Student: The target is a DUF3788 domain-containing protein from Bacillota: MYERMLDKKTEPLFDEMISYCGDAGKLWLELDGYLKDELKMKGCIRFPYGNKYGWSMKYSLKSKHICDVFAENGAFMALIRISNDAINSIYNGLSDYAKAVWNNKYPCGSGGWLNYRVTCKEQLQDLMKIIETKANY

The starting binder is a nanobody: EVQLVESGGGLVQPGGSLTLSCAASGFKFSSSFMAWYRQAPGKKRELVAFILFNGNTDYMDSVKGRFTISRDNAKNSVYLQMNSLRAEDTAVYYCAAINNPTLEWSWGQGTLVTVSS

This is the structural model for those sequences.
Amino acid sequence: MYERMLDKKTEPLFDEMISYCGDAGKLWLELDGYLKDELKMKGCIRFPYGNKYGWSMKYSLKSKHICDVFAENGAFMALIRISNDAINSIYNGLSDYAKAVWNNKYPCGSGGWLNYRVTCKEQLQDLMKIIETKANY
Amino acid sequence: EVQLVESGGGLVQPGGSLTLSCAASGFKFSSSFMAWYRQAPGKKRELVAFILFNGNTDYMDSVKGRFTISRDNAKNSVYLQMNSLRAEDTAVYYCAAINNPTLEWSWGQGTLVTVSS
């Protein structure tokens, strides 16, 4: 469950990544539209961190790297580095799920790396807030 | 230049049917995601249905069993057959695509569907 697309020799189309996610695919479409249309981000498909992570959509705002979103069987996962200060500004409004993801972060400097899996709309809404907070910070 | 041109909107009574069409140009249609979105007055635009390059489809729950999305790659067109229409289906309907290779969203101008007695 949650298998990733790990064949570096076979670059997927975004359609294929969406299909791979099953029911979570429509949640990724909502996220992609929000990030590109409302937050003015650009996306590109890449294989950034080897066979441990697989194929992702990289989202960037101008020259700033925001996150990579990885296709998983039945879900998708956003990999995001974000500061303590940025998360603290929204923490009290996050769901218990999003708080748990933050509390289990891989620490790095004055923040950390989140592995934020999405399988439902509530999880997506918190992810959108986290990403927007990083984009504005 | 990417262009998406919708047609087929109009006034229809509850329980009625409409077919929306979207003609696409300026990108590789046969390998691209196509979708219909809608925006009701005072609401955010929401996904209604999508169709992948391979013909696989999905729908928002409230339209499943009533709406059918399809594509014709020879005509670079996507369609939305809307049956058993309800007042809550009243909205501006937008054709949308994610353009290859830029991965940018493109939107049509919208076509108004009004479901009213």

Where do they meet?

Tutor: The site is mostly helical. It includes the target's hydrophobic F14, I18 and L29 and charged D15, K26 and K36, with L13 in a loop and C44, I45 and M57 on strands. Numbering runs sequentially along each chain, without an antibody scheme. However plausible, the structures and binding effects here are all computed, not measured. Each round makes one edit to the parent, the best design so far.

Student: In the binder's CDR3, I98 rests against target F14. How would you classify the effect of I98->R on binding?

Tutor: Predicted binding is greatly decreased, so the parent stays. The variant cannot be placed reliably on the target, leaving its contacts unknown. A charge is probably unwelcome beside that aromatic ring.

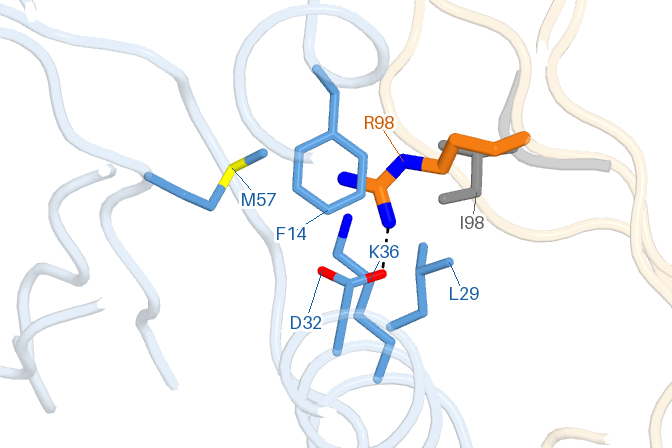
I98->R near target F14, L29 and D32, with the old side chain gray, the new one orange and target residues blue. Only one of the repeated predictions is pictured each time, with dashes for its possible hydrogen bonds; the discussion ignores those that don't recur across predictions.

Student: CDR3's L103 packs against target C44, I45 and M57 and makes a backbone hydrogen bond to K36. Does L103->V leave the target more firmly bound?

Tutor: No, far less firmly in the prediction, and leucine stays. Valine keeps the backbone bond and touches target F14 and M57, but loses C44 and I45. Binder W107 also loses its hydrogen bond to target D37. Valine seems too short to reach across the strands.

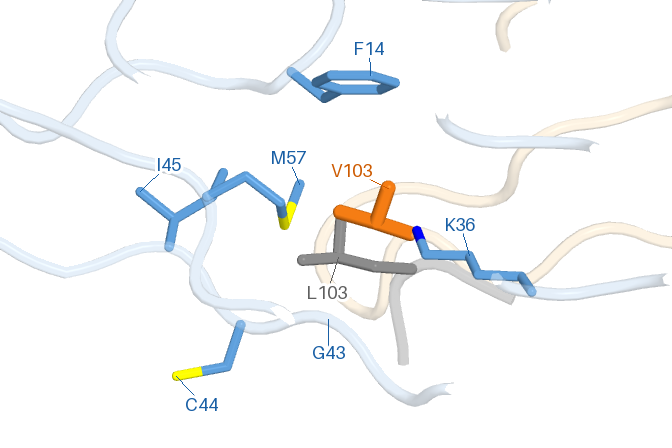
L103->V with target F14, K36, C44, I45 and M57.

Student: So if I introduce I98->F, where isoleucine touches target F14, does binding go down?

Tutor: No, it is predicted to go up, and this becomes the parent. F98 still meets target F14, while binder F33, L47 and N100 gain contacts with target D15, L29 and L13, respectively. The larger hydrophobic ring may help the surrounding interface settle.

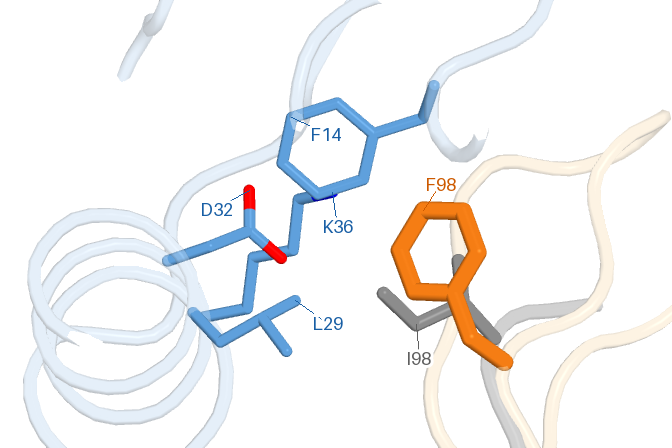
I98->F with target F14, L29, D32 and K36.

Student: F33 in CDR1 lies against target F14, D15 and L29. Could F33->Y cost the binder some grip?

Tutor: Yes, the modelled grip loosens sharply, so the edit is dropped. Tyrosine retains target D15 and L29 but loses F14, and binder L52 parts from target S19. The added hydroxyl probably fits poorly in this close, largely hydrophobic space.

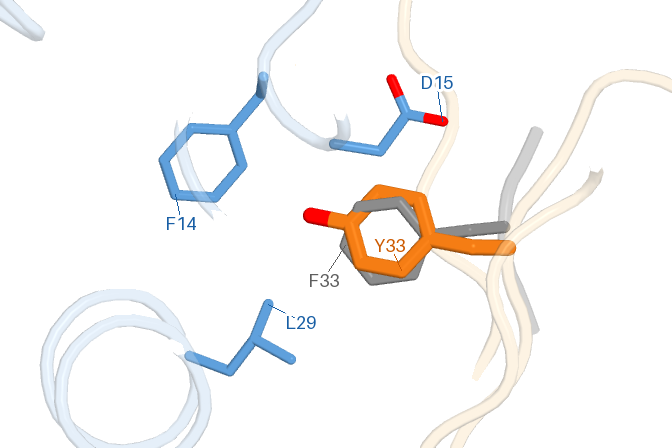
F33->Y with target F14, D15 and L29.

Student: N100 in CDR3 touches target L13 and hydrogen-bonds to D15 and the backbone of F14. Is binding increased, decreased or unchanged by N100->L?

Tutor: Greatly decreased, by the prediction, so asparagine remains. No dependable bound arrangement emerges. Leucine's side chain cannot form hydrogen bonds, which is the likely problem.

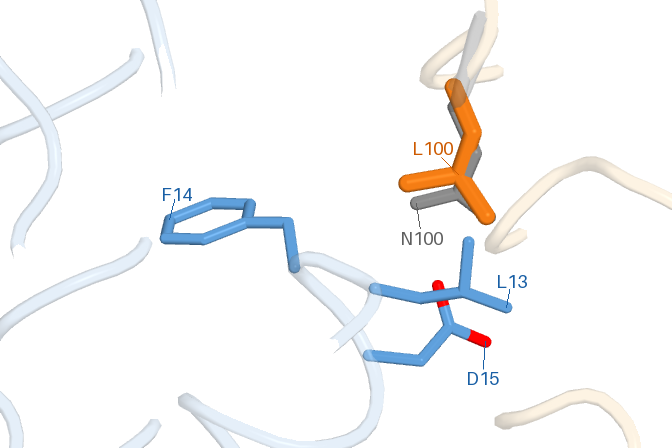
N100->L laid onto the parent's pose, with target L13, F14 and D15.

Student: Y59 in CDR2 only grazes target K26. I'm curious whether Y59->N holds the target more firmly than the parent does.

Tutor: No, about as firmly in the model, and the parent is kept. Asparagine is similarly peripheral. Binder M60 gains packing and D61 a salt bridge with target K26, without evident benefit.

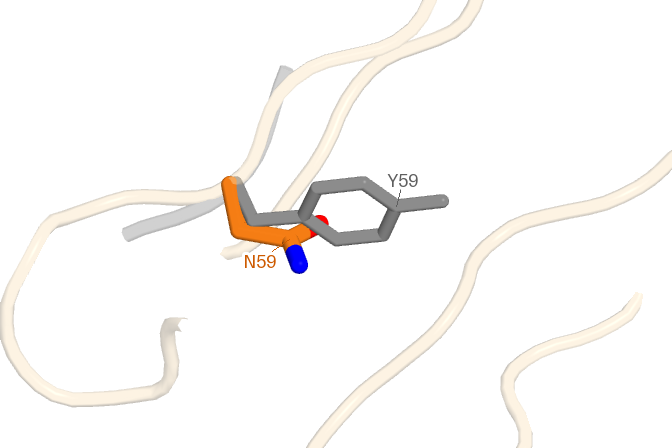
Y59->N, with no target residue near enough to draw.

Student: Back at L103, which sits on target C44, I45 and M57, does binding go down if I introduce L103->F?

Tutor: Yes, predicted binding drops, and leucine is retained. The variant keeps those contacts and the backbone bond, adds target G43, and forms a salt bridge from binder D61 to target K26. However, binder W105 loses target G33. Perhaps the bulkier ring disturbs its neighbour's fit.

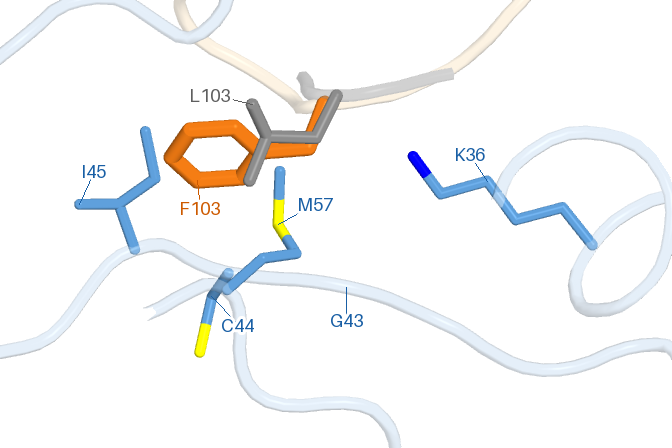
L103->F with target G43, C44, I45 and M57.

Student: F53 in CDR2 contacts target L13 and D15, with a backbone hydrogen bond to D15. Could F53->R loosen the grip?

Tutor: No, the computed grip tightens, giving a new parent. Arginine gives up target L13 but keeps the packing and backbone bond with D15, and adds a salt bridge to it. Pairing with that acid appears to be worth more than the hydrophobic contact.

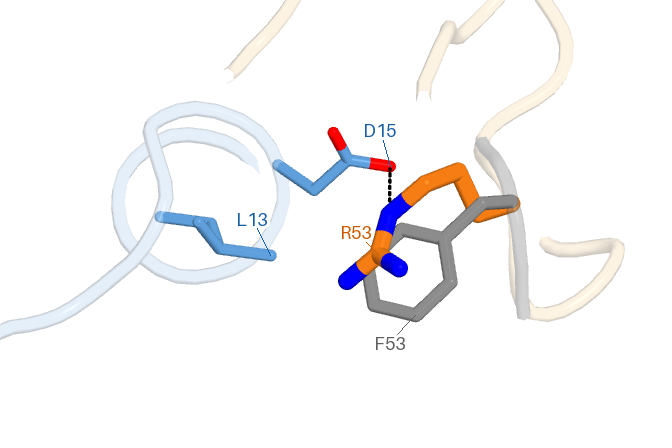
F53->R with target L13 and D15.

Student: Binder N100 now hydrogen-bonds to target D15 and the backbones of F14 and D15, while touching L13. How would you classify N100->K?

Tutor: As a large decrease in predicted binding, so it is discarded. Lysine forms a salt bridge with target D15, but the other contacts vanish, as does binder L52's contact with target S19. As with leucine, the likely loss is a short amide that fits the target's backbone.

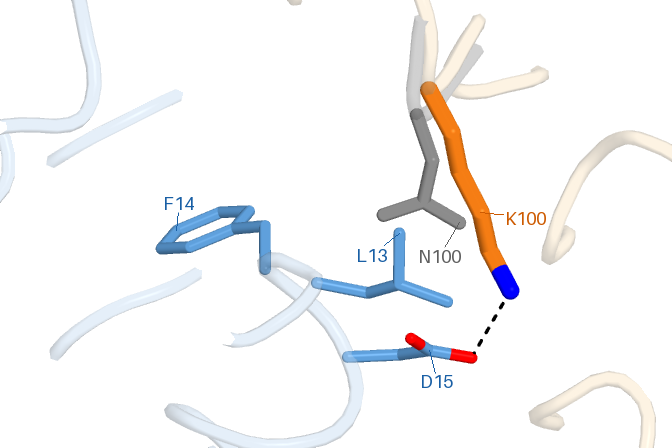
N100->K with target L13, F14 and D15.

Student: F50 in CDR2 covers target I18, K26 and L29. Is the target bound more firmly after F50->L?

Tutor: No, less firmly, according to the prediction, and F50 stays. Leucine keeps target K26 and L29 but misses I18, suggesting insufficient reach. Elsewhere, binder D58 gains packing against target K26, and binder E104 loses a salt bridge to target K42.

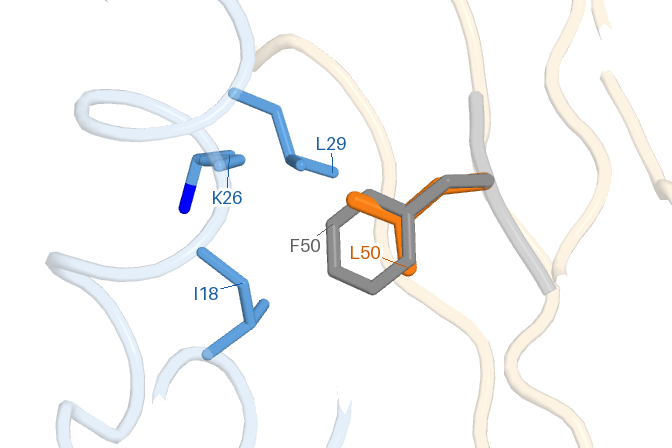
F50->L with target I18, K26 and L29.

Student: L103 still lies on target C44, I45 and M57. If I introduce L103->F now that the parent carries R53, does binding go down?

Tutor: Yes, it drops again in the model, so the parent stands. The ring again adds target G43, this time with no loss elsewhere. The contacts don't explain the drop, and the earlier change at binder W105 is unlikely to be the whole story.

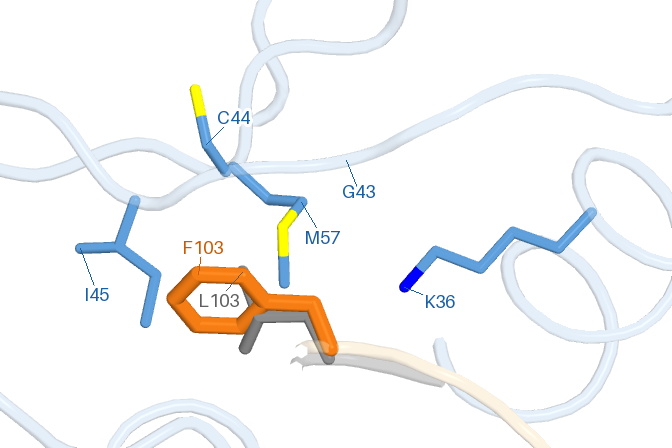
L103->F with target K36, G43, C44, I45 and M57.

Student: N54 in CDR2 has no consistent contact with the target. Could N54->K cost any grip?

Tutor: No, the predicted grip stays about as before, and the edit is not kept. Lysine finds no lasting partner either. Binder R53 gains a salt bridge to target E16 while binder E104 loses one to target K42, changes that may offset each other.

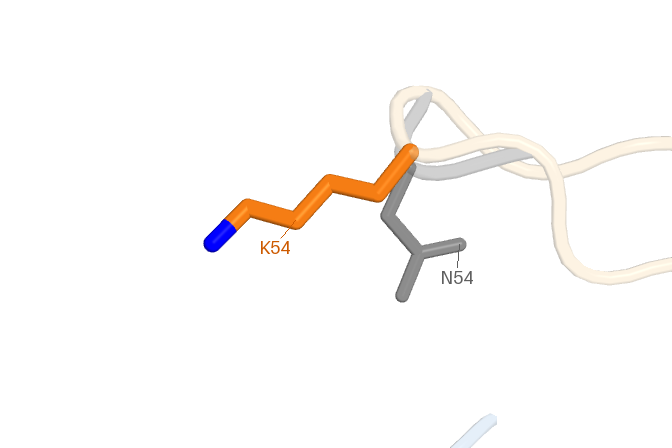
N54->K, with no target residue close enough to show.

Student: Binder R53 has packing, a backbone hydrogen bond and a salt bridge with target D15. Does R53->W increase binding, decrease it or leave it unchanged?

Tutor: Computed binding decreases, so arginine stays. Tryptophan recovers target L13, keeps the packing and backbone bond at D15, and replaces the salt bridge with a hydrogen bond. This again suggests that charge serves better here than a ring.

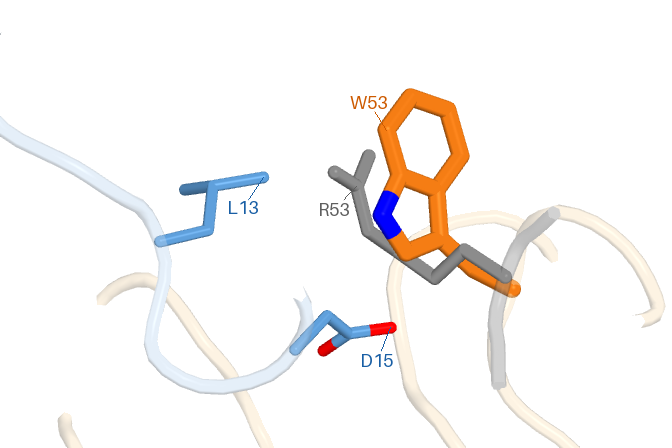
R53->W with target L13 and D15.

Student: F29 in CDR1 makes no sustained contact with the target. Does F29->S give a firmer hold than the parent's?

Tutor: Yes, the predicted hold is firmer, and this becomes the parent. Serine doesn't engage the target either, although binder M60 gains contact with target K26. An indirect effect on loop shape is possible, but the contacts offer no clear explanation.

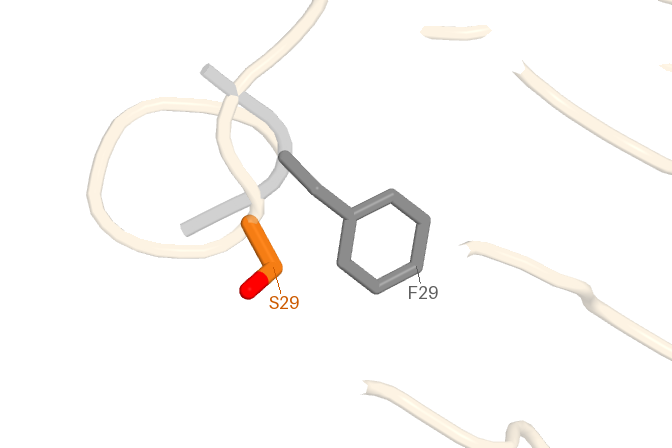
F29->S, with no target residue within drawing range.

Student: So if I introduce F50->M, replacing the ring on target I18, K26 and L29, does binding go down?

Tutor: No, it holds roughly steady in the prediction, and the parent is kept. Methionine reaches all three, which may be why it is tolerated better than leucine. Binder E46 gains a salt bridge to target K121, and binder L47 and D58 pack against target L29 and K26, respectively. Meanwhile, binder F33 loses target F14, and binder M60 loses target K26.

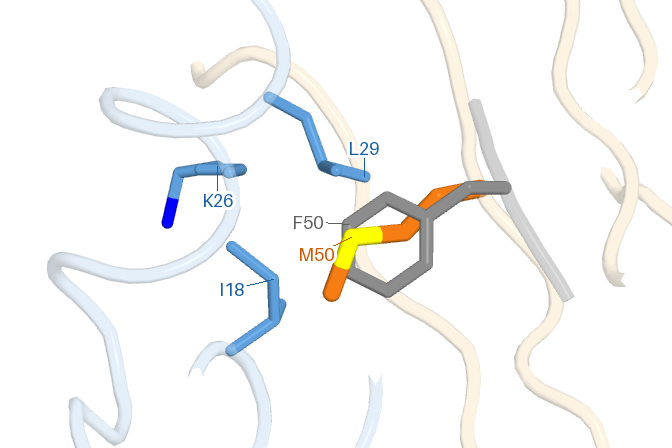
F50->M with target I18, K26 and L29.

Student: Which design comes out best overall?

Tutor: The one carrying I98->F, F53->R and F29->S, which is predicted to bind far better than the start, with a confidently modelled interface: EVQLVESGGGLVQPGGSLTLSCAASGFKSSSSFMAWYRQAPGKKRELVAFILRNGNTDYMDSVKGRFTISRDNAKNSVYLQMNSLRAEDTAVYYCAAFNNPTLEWSWGQGTLVTVSS

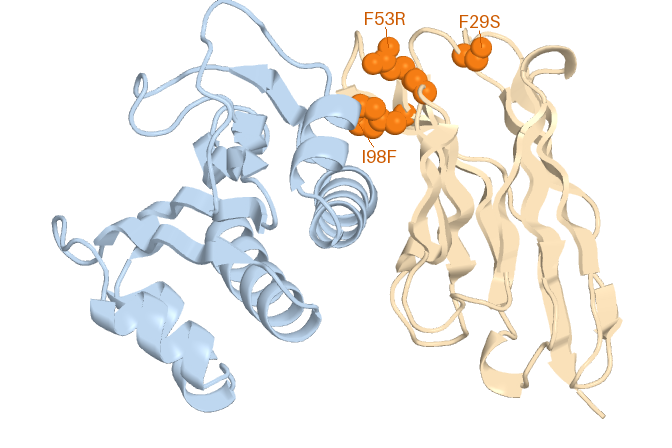
The whole final complex, with the target pale blue, the binder pale orange and binder side chains S29, R53 and F98 as orange spheres.

Student: What does this target want from a binder?

Tutor: The predictions favor closely fitted hydrophobic side chains: binder F33 and F98 against target F14, phenylalanine or methionine at binder position 50 reaching target I18, and binder L103 on the strands. Binder W105 on target L29, G33 and K36, and the salt bridge from binder D58 to target K26, also belong to the interface, though no edit tests them.

Around target D15, they favor specific polar partners: binder R53 for a salt bridge, and binder N100 for hydrogen bonds to both side chain and backbone. Outside the contact surface, serine is preferred to phenylalanine at binder position 29, for unclear reasons.

In the binder, they argue against arginine at 98, tyrosine at 33, leucine at 50, the aromatic rings tried at 53, and either shrinking L103 to valine or enlarging it to phenylalanine. They also disfavor trading N100's hydrogen bonds for a hydrophobic side chain or a lone salt bridge.